# Side-chain chemistry at a minibinder interface with a hydrogenase maturation protease

The site studied here, on a hydrogenase maturation protease from Alphaproteobacteria, mixes nonpolar surface with arginines and exposed backbone. A binder must cover the nonpolar parts without depriving the polar groups of partners as water is displaced. All structures and binding effects described below come from computation, with no experimental measurement behind them.

Target sequence: MDTDSSNRPDRRPVIAICVWNPSYPTWDLVEDLSGEPWSPPGARTQPISGDADGEALAERLIAALKARNCGALLLIGRTIHSGDFRLQMRAENRRLDGSGRLDETGPGVARVTAPIAEMSRELTAAGLSVLAASDAEDDQGSYILYRVLADLPDSLNSPSIGLLRIPDEATEDAVRTAIKTTASAMARHLTPLPRSSAA

Starting binder sequence: MERLSEEELKLEFLFIVRQLQIIKKLTKEADEHMEEANEALKRGDYERANDVADDAREVLEDIADFTKVAREAYEKFYENIKERA

The 85-residue minibinder presents two helices to the target. Of the residues discussed, those numbered below 80 belong to the binder and the rest to the target. Each mutant is built from, and compared with, the best design so far, called the template. Because substitutions arrive in groups, individual explanations are inferences.

## The nonpolar patches and neighboring arginines

Phe15Tyr + Asp62Glu + Phe66Leu alters both binder helices. Phe15 rests on the target helix at Ser120, Arg121 and Thr124, Asp62 touches Met89, and Phe66 covers Met89, Ile116, Ala117 and Ala132. The combination is computed to be strongly unfavorable, and no reliable binding mode emerges. Leucine may underfill the space left by the ring, or the tyrosine hydroxyl may fit poorly.

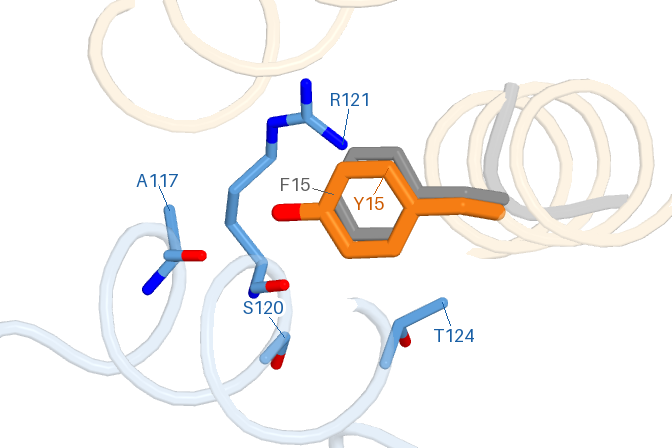
Phe15Tyr overlaid on the template's pose near Ala117, Ser120, Arg121 and Thr124, with the old side chain gray, the new one orange and target residues blue. Dashes in these pictures mark polar contacts in a single prediction; the text follows the consensus of the predictions, so the two can differ.

In Leu14Ile + His33Lys + Lys76Glu, the original Leu14 has no stable contact, His33 hydrogen-bonds to the target's Arg111, and Lys76 lies near the like-charged Arg121. This mutant is computed to be favorable and becomes the template. Glu76 forms a salt bridge with Arg121, while Ile14 and Lys33 make no lasting contact. Turning repulsion into attraction is the likeliest benefit, although other pairings also change: Asp62 gains a bridge to Arg90 and Glu58 loses one to Arg111.

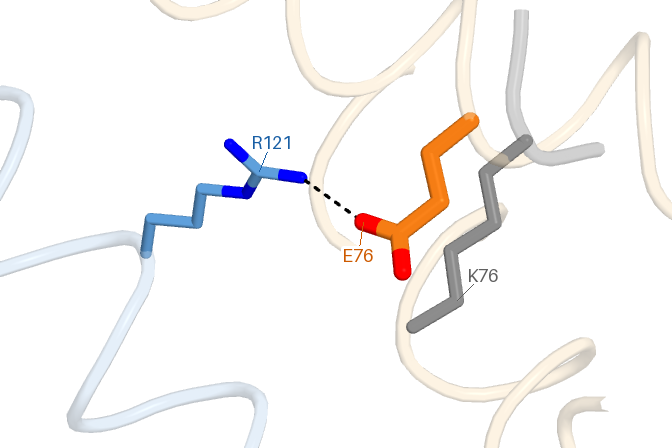
Lys76Glu beside the target's Arg121.

Leu11Asn + Asp62Glu + Asp65Glu replaces a leucine lying on Ala125 and Gly127 and lengthens two acids. Asp62 touches Met89 and pairs with Arg90 and Arg111, while Asp65 pairs with Arg111. The result is computed to be favorable, and all three substitutions are carried forward. Asn11 hydrogen-bonds to the Thr124 backbone, Glu62 keeps its partners, and Glu65 now lies against Ala117, bonding to the backbone of Ile116 and Ala117. The extra methylene probably lets its carboxylate reach exposed amide groups there.

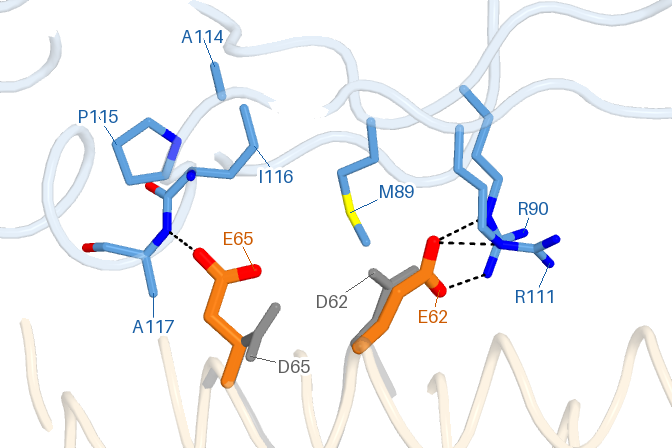
Asp62Glu and Asp65Glu with the target's Met89, Arg90, Arg111 and Ala114 to Ala117.

Glu62Asp + Val69Pro shortens the acid serving Arg90 and Arg111 and replaces a valine lying on Ala117 and Arg121. It is computed to be strongly unfavorable. Asp62 preserves the salt bridges, but Pro69 touches only Ala117, and Glu65 loses its hold on the target backbone. Proline, lacking an amide hydrogen, plausibly distorts the binder's second helix.

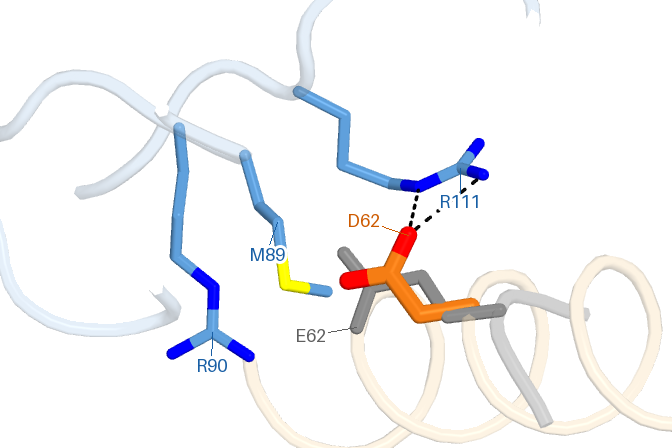
Glu62Asp with the target's Met89, Arg90 and Arg111.

## The target helix and the Met89 surface

Phe15Ser + Leu26Asp removes the ring from the target helix and the leucine from Met89. The pair is computed to be highly unfavorable. Ser15 still touches Arg121 and Thr124 but not Ser120, Asp26 pairs with Arg90, and Gln19 gains a hydrogen bond to the Ala117 backbone. These polar gains apparently cannot repay the lost nonpolar burial.

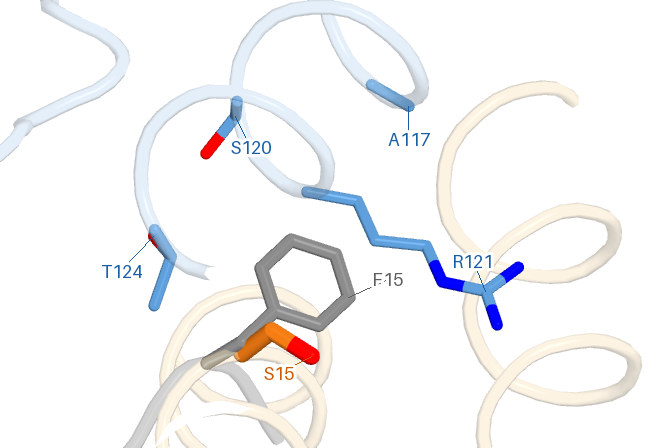
Phe15Ser against the target's Ala117, Ser120, Arg121 and Thr124.

Phe15Asp + Gln19His + Glu62Met changes the same ring, a glutamine grazing Ser120, and the acid between Arg90 and Arg111. This set is computed to be very unfavorable, with no dependable docking. Aspartate probably covers the target helix poorly, and methionine cannot balance the arginines' charge.

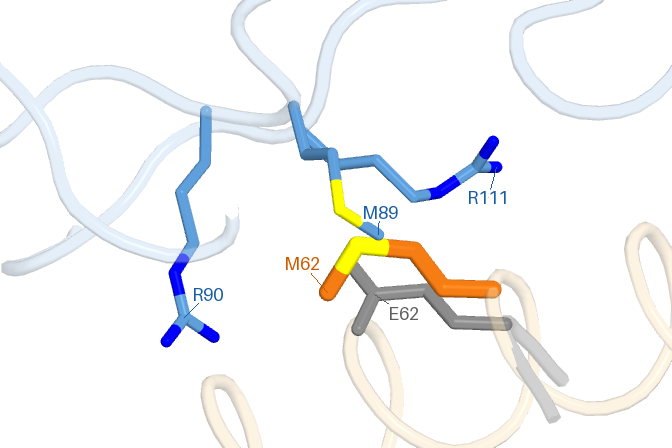
Glu62Met near the target's Met89, Arg90 and Arg111.

Glu29Ala + Ala73Val + Glu76Phe replaces acids paired with Arg90 and Arg121, respectively, and an alanine lying against Arg121. Its effect is computed to be strongly unfavorable, and the binder's placement becomes uncertain. Losing the salt bridges is a likely cause, and the β-branched valine may also crowd Arg121.

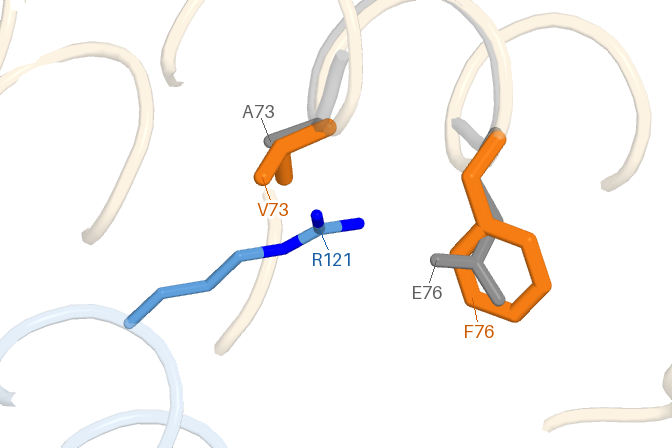
Ala73Val and Glu76Phe overlaid on the template's pose beside the target's Arg121.

In Lys25Arg + Glu58Gln + Phe66Glu, the outgoing residues hydrogen-bond to Ser134, pair with Arg111 and cover the patch around Ile116, respectively. The mutant is computed to be markedly unfavorable and yields no trustworthy complex. Glu66 is the main suspect, since burying a carboxylate among nonpolar side chains costs hydration.

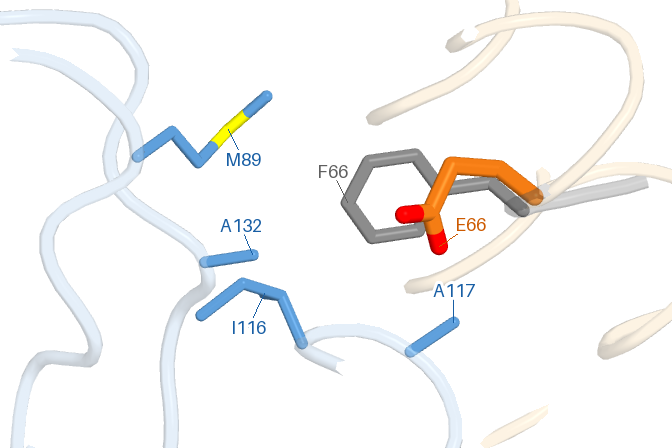
Phe66Glu overlaid on the template's pose among the target's Met89, Ile116, Ala117 and Ala132.

## The backbone and side chains from Ile116 to Arg121

Phe15Leu + Leu26Ile + Glu65Met alters the residues that meet the target helix, Met89 and the Ile116–Ala117 backbone. Together they are computed to be strongly unfavorable, leaving the binding mode unresolved. Hydrophobicity alone seems insufficient: leucine lacks the ring's flat face, isoleucine branches differently from Leu26, and methionine is a poor hydrogen-bond acceptor.

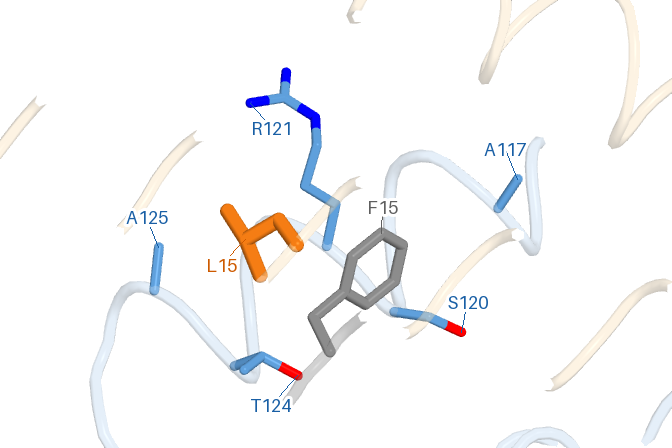
Phe15Leu near the target's Ala117, Ser120, Arg121, Thr124 and Ala125.

Glu65Tyr + Ala73Glu + Glu76Asp changes that backbone-binding acid along with the alanine and glutamate that meet Arg121. A heavily unfavorable effect is computed. Tyr65 bonds to the backbone of Ala117 but not Ile116. Glu73 pairs with Arg121, but Asp76 and Glu12 no longer do, and Arg18 and Lys25 lose hydrogen bonds to the target. The new acid may therefore displace existing interactions instead of adding to them.

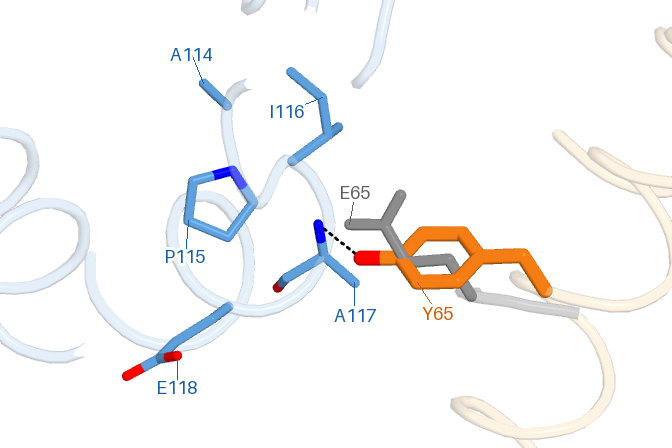
Glu65Tyr beside the target's Ala114 to Glu118.

Glu62Asp + Phe66Tyr shortens the partner of Arg90 and Arg111 and adds a hydroxyl to the ring covering Met89, Ile116, Ala117 and Ala132. This is computed to be strongly unfavorable, and no convincing pose is found. Since earlier templates accommodate Asp62, suspicion falls on the hydroxyl, which may lack room or a partner.

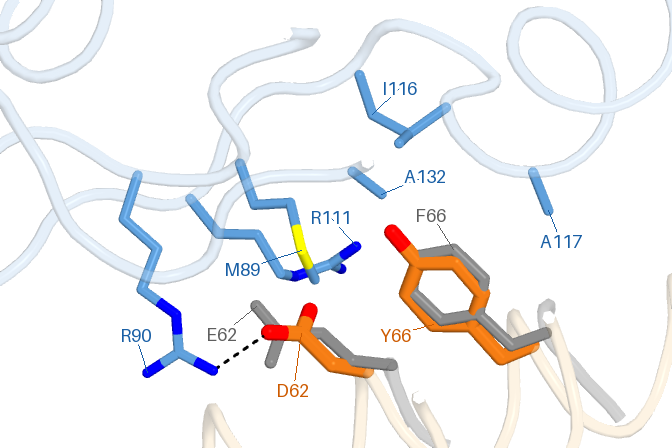
Phe66Tyr and Glu62Asp with the target's Met89, Arg90, Arg111, Ile116, Ala117 and Ala132.

Glu12Asp + Phe15Ser shrinks an acid paired with Arg121 and the ring packed against that arginine, Ser120 and Thr124. The change is computed to be highly unfavorable. Asp12 loses the salt bridge and only brushes Ala125, Ser15 misses Ser120, and Arg18 parts from the target's Asp84. Both new side chains appear too short for their predecessors' roles.

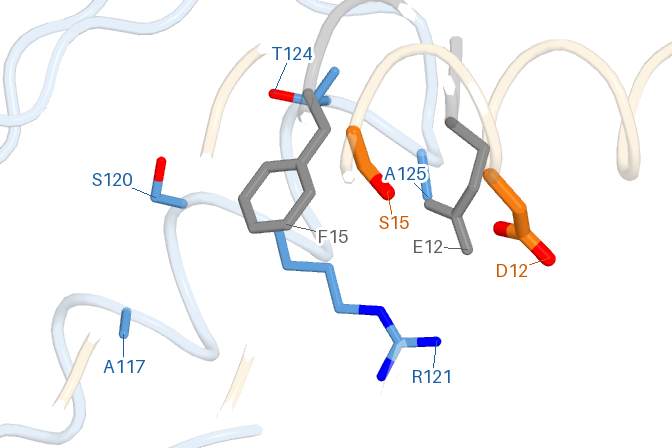
Phe15Ser and Glu12Asp with the target's Ala117, Ser120, Arg121, Thr124 and Ala125.

## The Arg90 and Arg111 side of the site

Gln19Met + Glu58Gly replaces the glutamine grazing Ser120 and an acid that, in this template, lies against Arg111 and pairs with it. The mutant is computed to be favorable and is adopted as the template. Met19 makes only glancing contact with Ser120, as does Gly58 with Arg111. The contacts do not explain the gain, although Glu62 may make the lost bridge redundant.

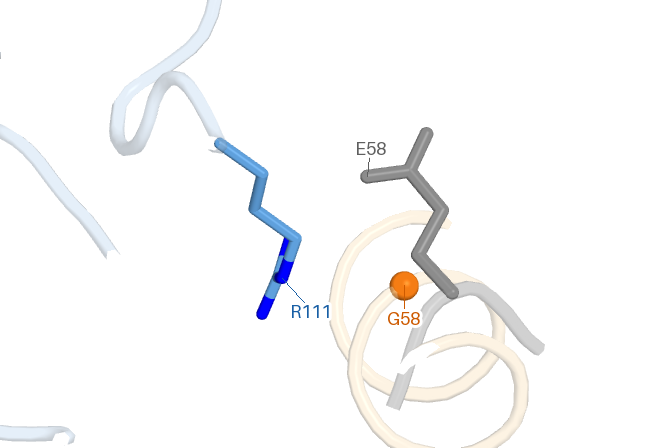
Glu58Gly beside the target's Arg111.

Glu12Asp + Glu29Lys + Glu65Ile alters the acids that engage Arg121, Arg90 and the Ile116–Ala117 backbone. It is computed to be very unfavorable, and the binder cannot be placed with assurance. Aspartate has less reach, lysine probably repels Arg90, and isoleucine's side chain cannot hydrogen-bond.

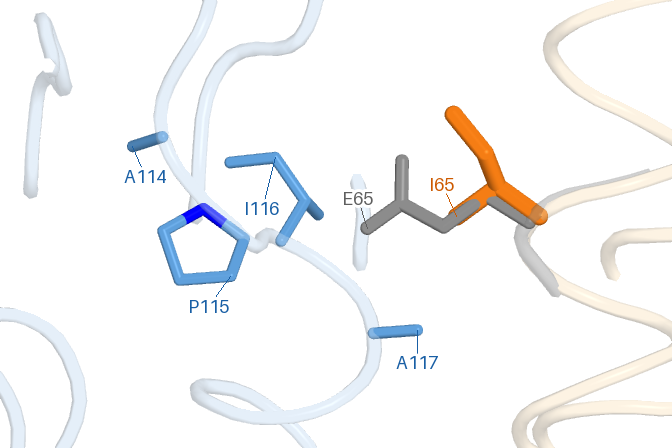
Glu65Ile overlaid on the template's pose beside the target's Ala114 to Ala117.

Leu26Glu + Val59Ile + Phe66Thr changes both the leucine and the ring that lie on Met89, plus a valine skimming Arg90 and Arg111. The outcome is computed to be strongly unfavorable. Glu26 pairs with Arg90, Ile59 has no stable contact, and Thr66 scarcely reaches Met89. The binder shifts, bringing Glu29 near the target's like-charged Glu92, which suggests that nonpolar packing helps fix its orientation.

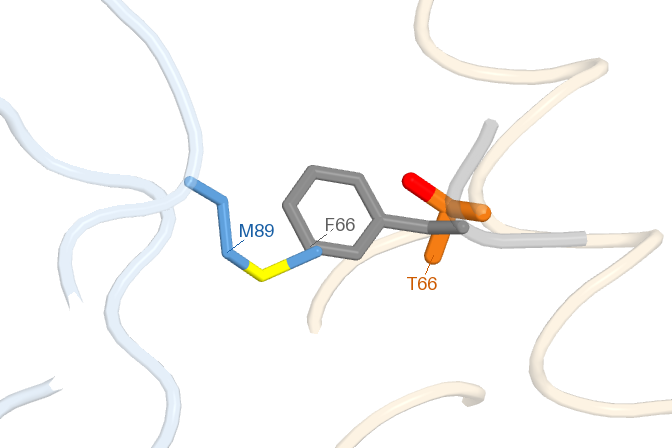
Phe66Thr near the target's Met89, with the template binder overlaid on the mutant's pose.

## The face of the target helix

Phe15Asp + Val69Glu puts acids in place of the ring on Ser120, Arg121 and Thr124 and a valine now resting on Ala117 and Glu118. Computation finds this strongly unfavorable, with no well-defined complex. Nonpolar coverage is presumably lost, and Glu69 may repel the target's Glu118.

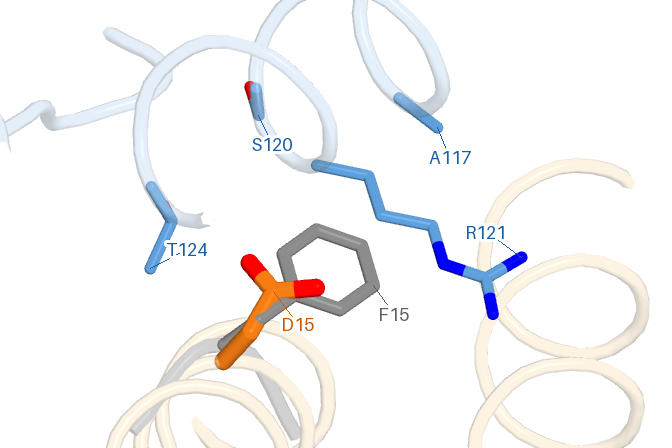
Phe15Asp overlaid on the template's pose near the target's Ala117, Ser120, Arg121 and Thr124.

Phe15Tyr + Val69Asp changes the same pair of residues on the target helix. It is computed to be unfavorable, though less severely. Tyr15 keeps the ring's contacts and hydrogen-bonds to the Ala117 backbone, whereas Asp69 touches only Ala117 and Ala73 leaves Arg121. Retained aromatic packing may limit the damage, and tyrosine need not be its cause.

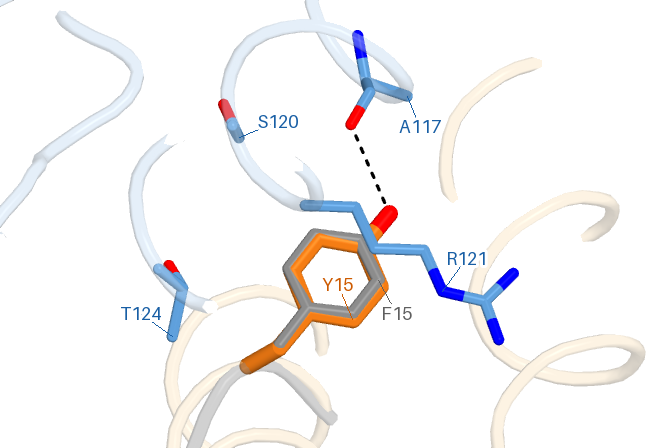
Phe15Tyr against the target's Ala117, Ser120, Arg121 and Thr124.

Phe15Asp + Glu65Lys + Ala73Thr replaces the ring on the target helix, the acid at the Ile116–Ala117 backbone and the alanine against Arg121. These substitutions are computed to be strongly unfavorable, and no reliable pose results. Ring packing is probably lost again, and lysine cannot accept hydrogen bonds from backbone amides.

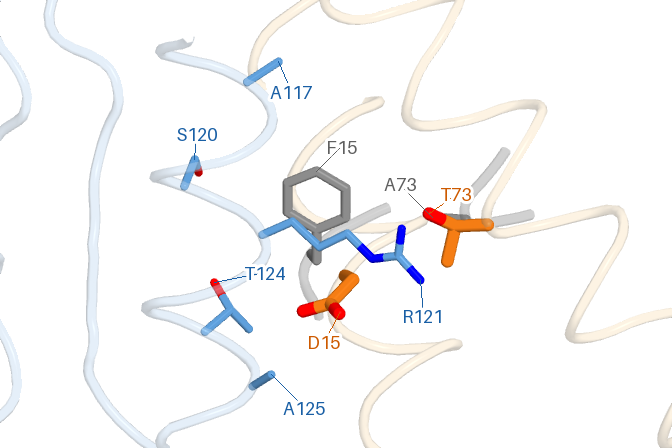
Phe15Asp and Ala73Thr with the target's Ala117, Ser120, Arg121, Thr124 and Ala125.

## The interface as a whole

The best design carries Leu11Asn + Leu14Ile + Gln19Met + His33Lys + Glu58Gly + Asp62Glu + Asp65Glu + Lys76Glu. It is computed to be far more favorable than the start, with a confidently modelled interface.

Final binder sequence: MERLSEEELKNEFIFIVRMLQIIKKLTKEADEKMEEANEALKRGDYERANDVADDARGVLEEIAEFTKVAREAYEEFYENIKERA

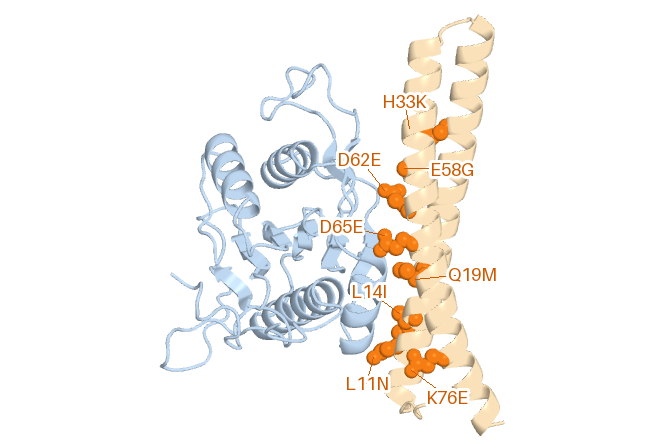
The final complex, with the target pale blue, the binder pale orange and side chains that differ from the start shown as orange spheres.

The predictions favor phenylalanine at binder position 15, on the target helix, and at 66, on Met89, Ile116, Ala117 and Ala132. Leu26, Val69 and Ala73 supply the surrounding nonpolar contact. Every mutant that changes one of these fares worse, although none does so in isolation.

Around this core, the predictions favor glutamates at 12 and 76 for the target's Arg121, at 29 for Arg90, at 62 for Arg90 and Arg111, and at 65 for the Ile116–Ala117 backbone. Asp55 also pairs with Arg111, while an acid at 58 appears dispensable. Asn11, Arg18 and Lys25 provide polar contacts to the Ala125 backbone, Asp84 and Ser134, respectively.

The computed results argue against shrinking either ring, adding polarity at 66, placing proline or an acid at 69, and setting positive charges opposite the target's arginines. Above all, they disfavor giving up nonpolar packing to gain another salt bridge.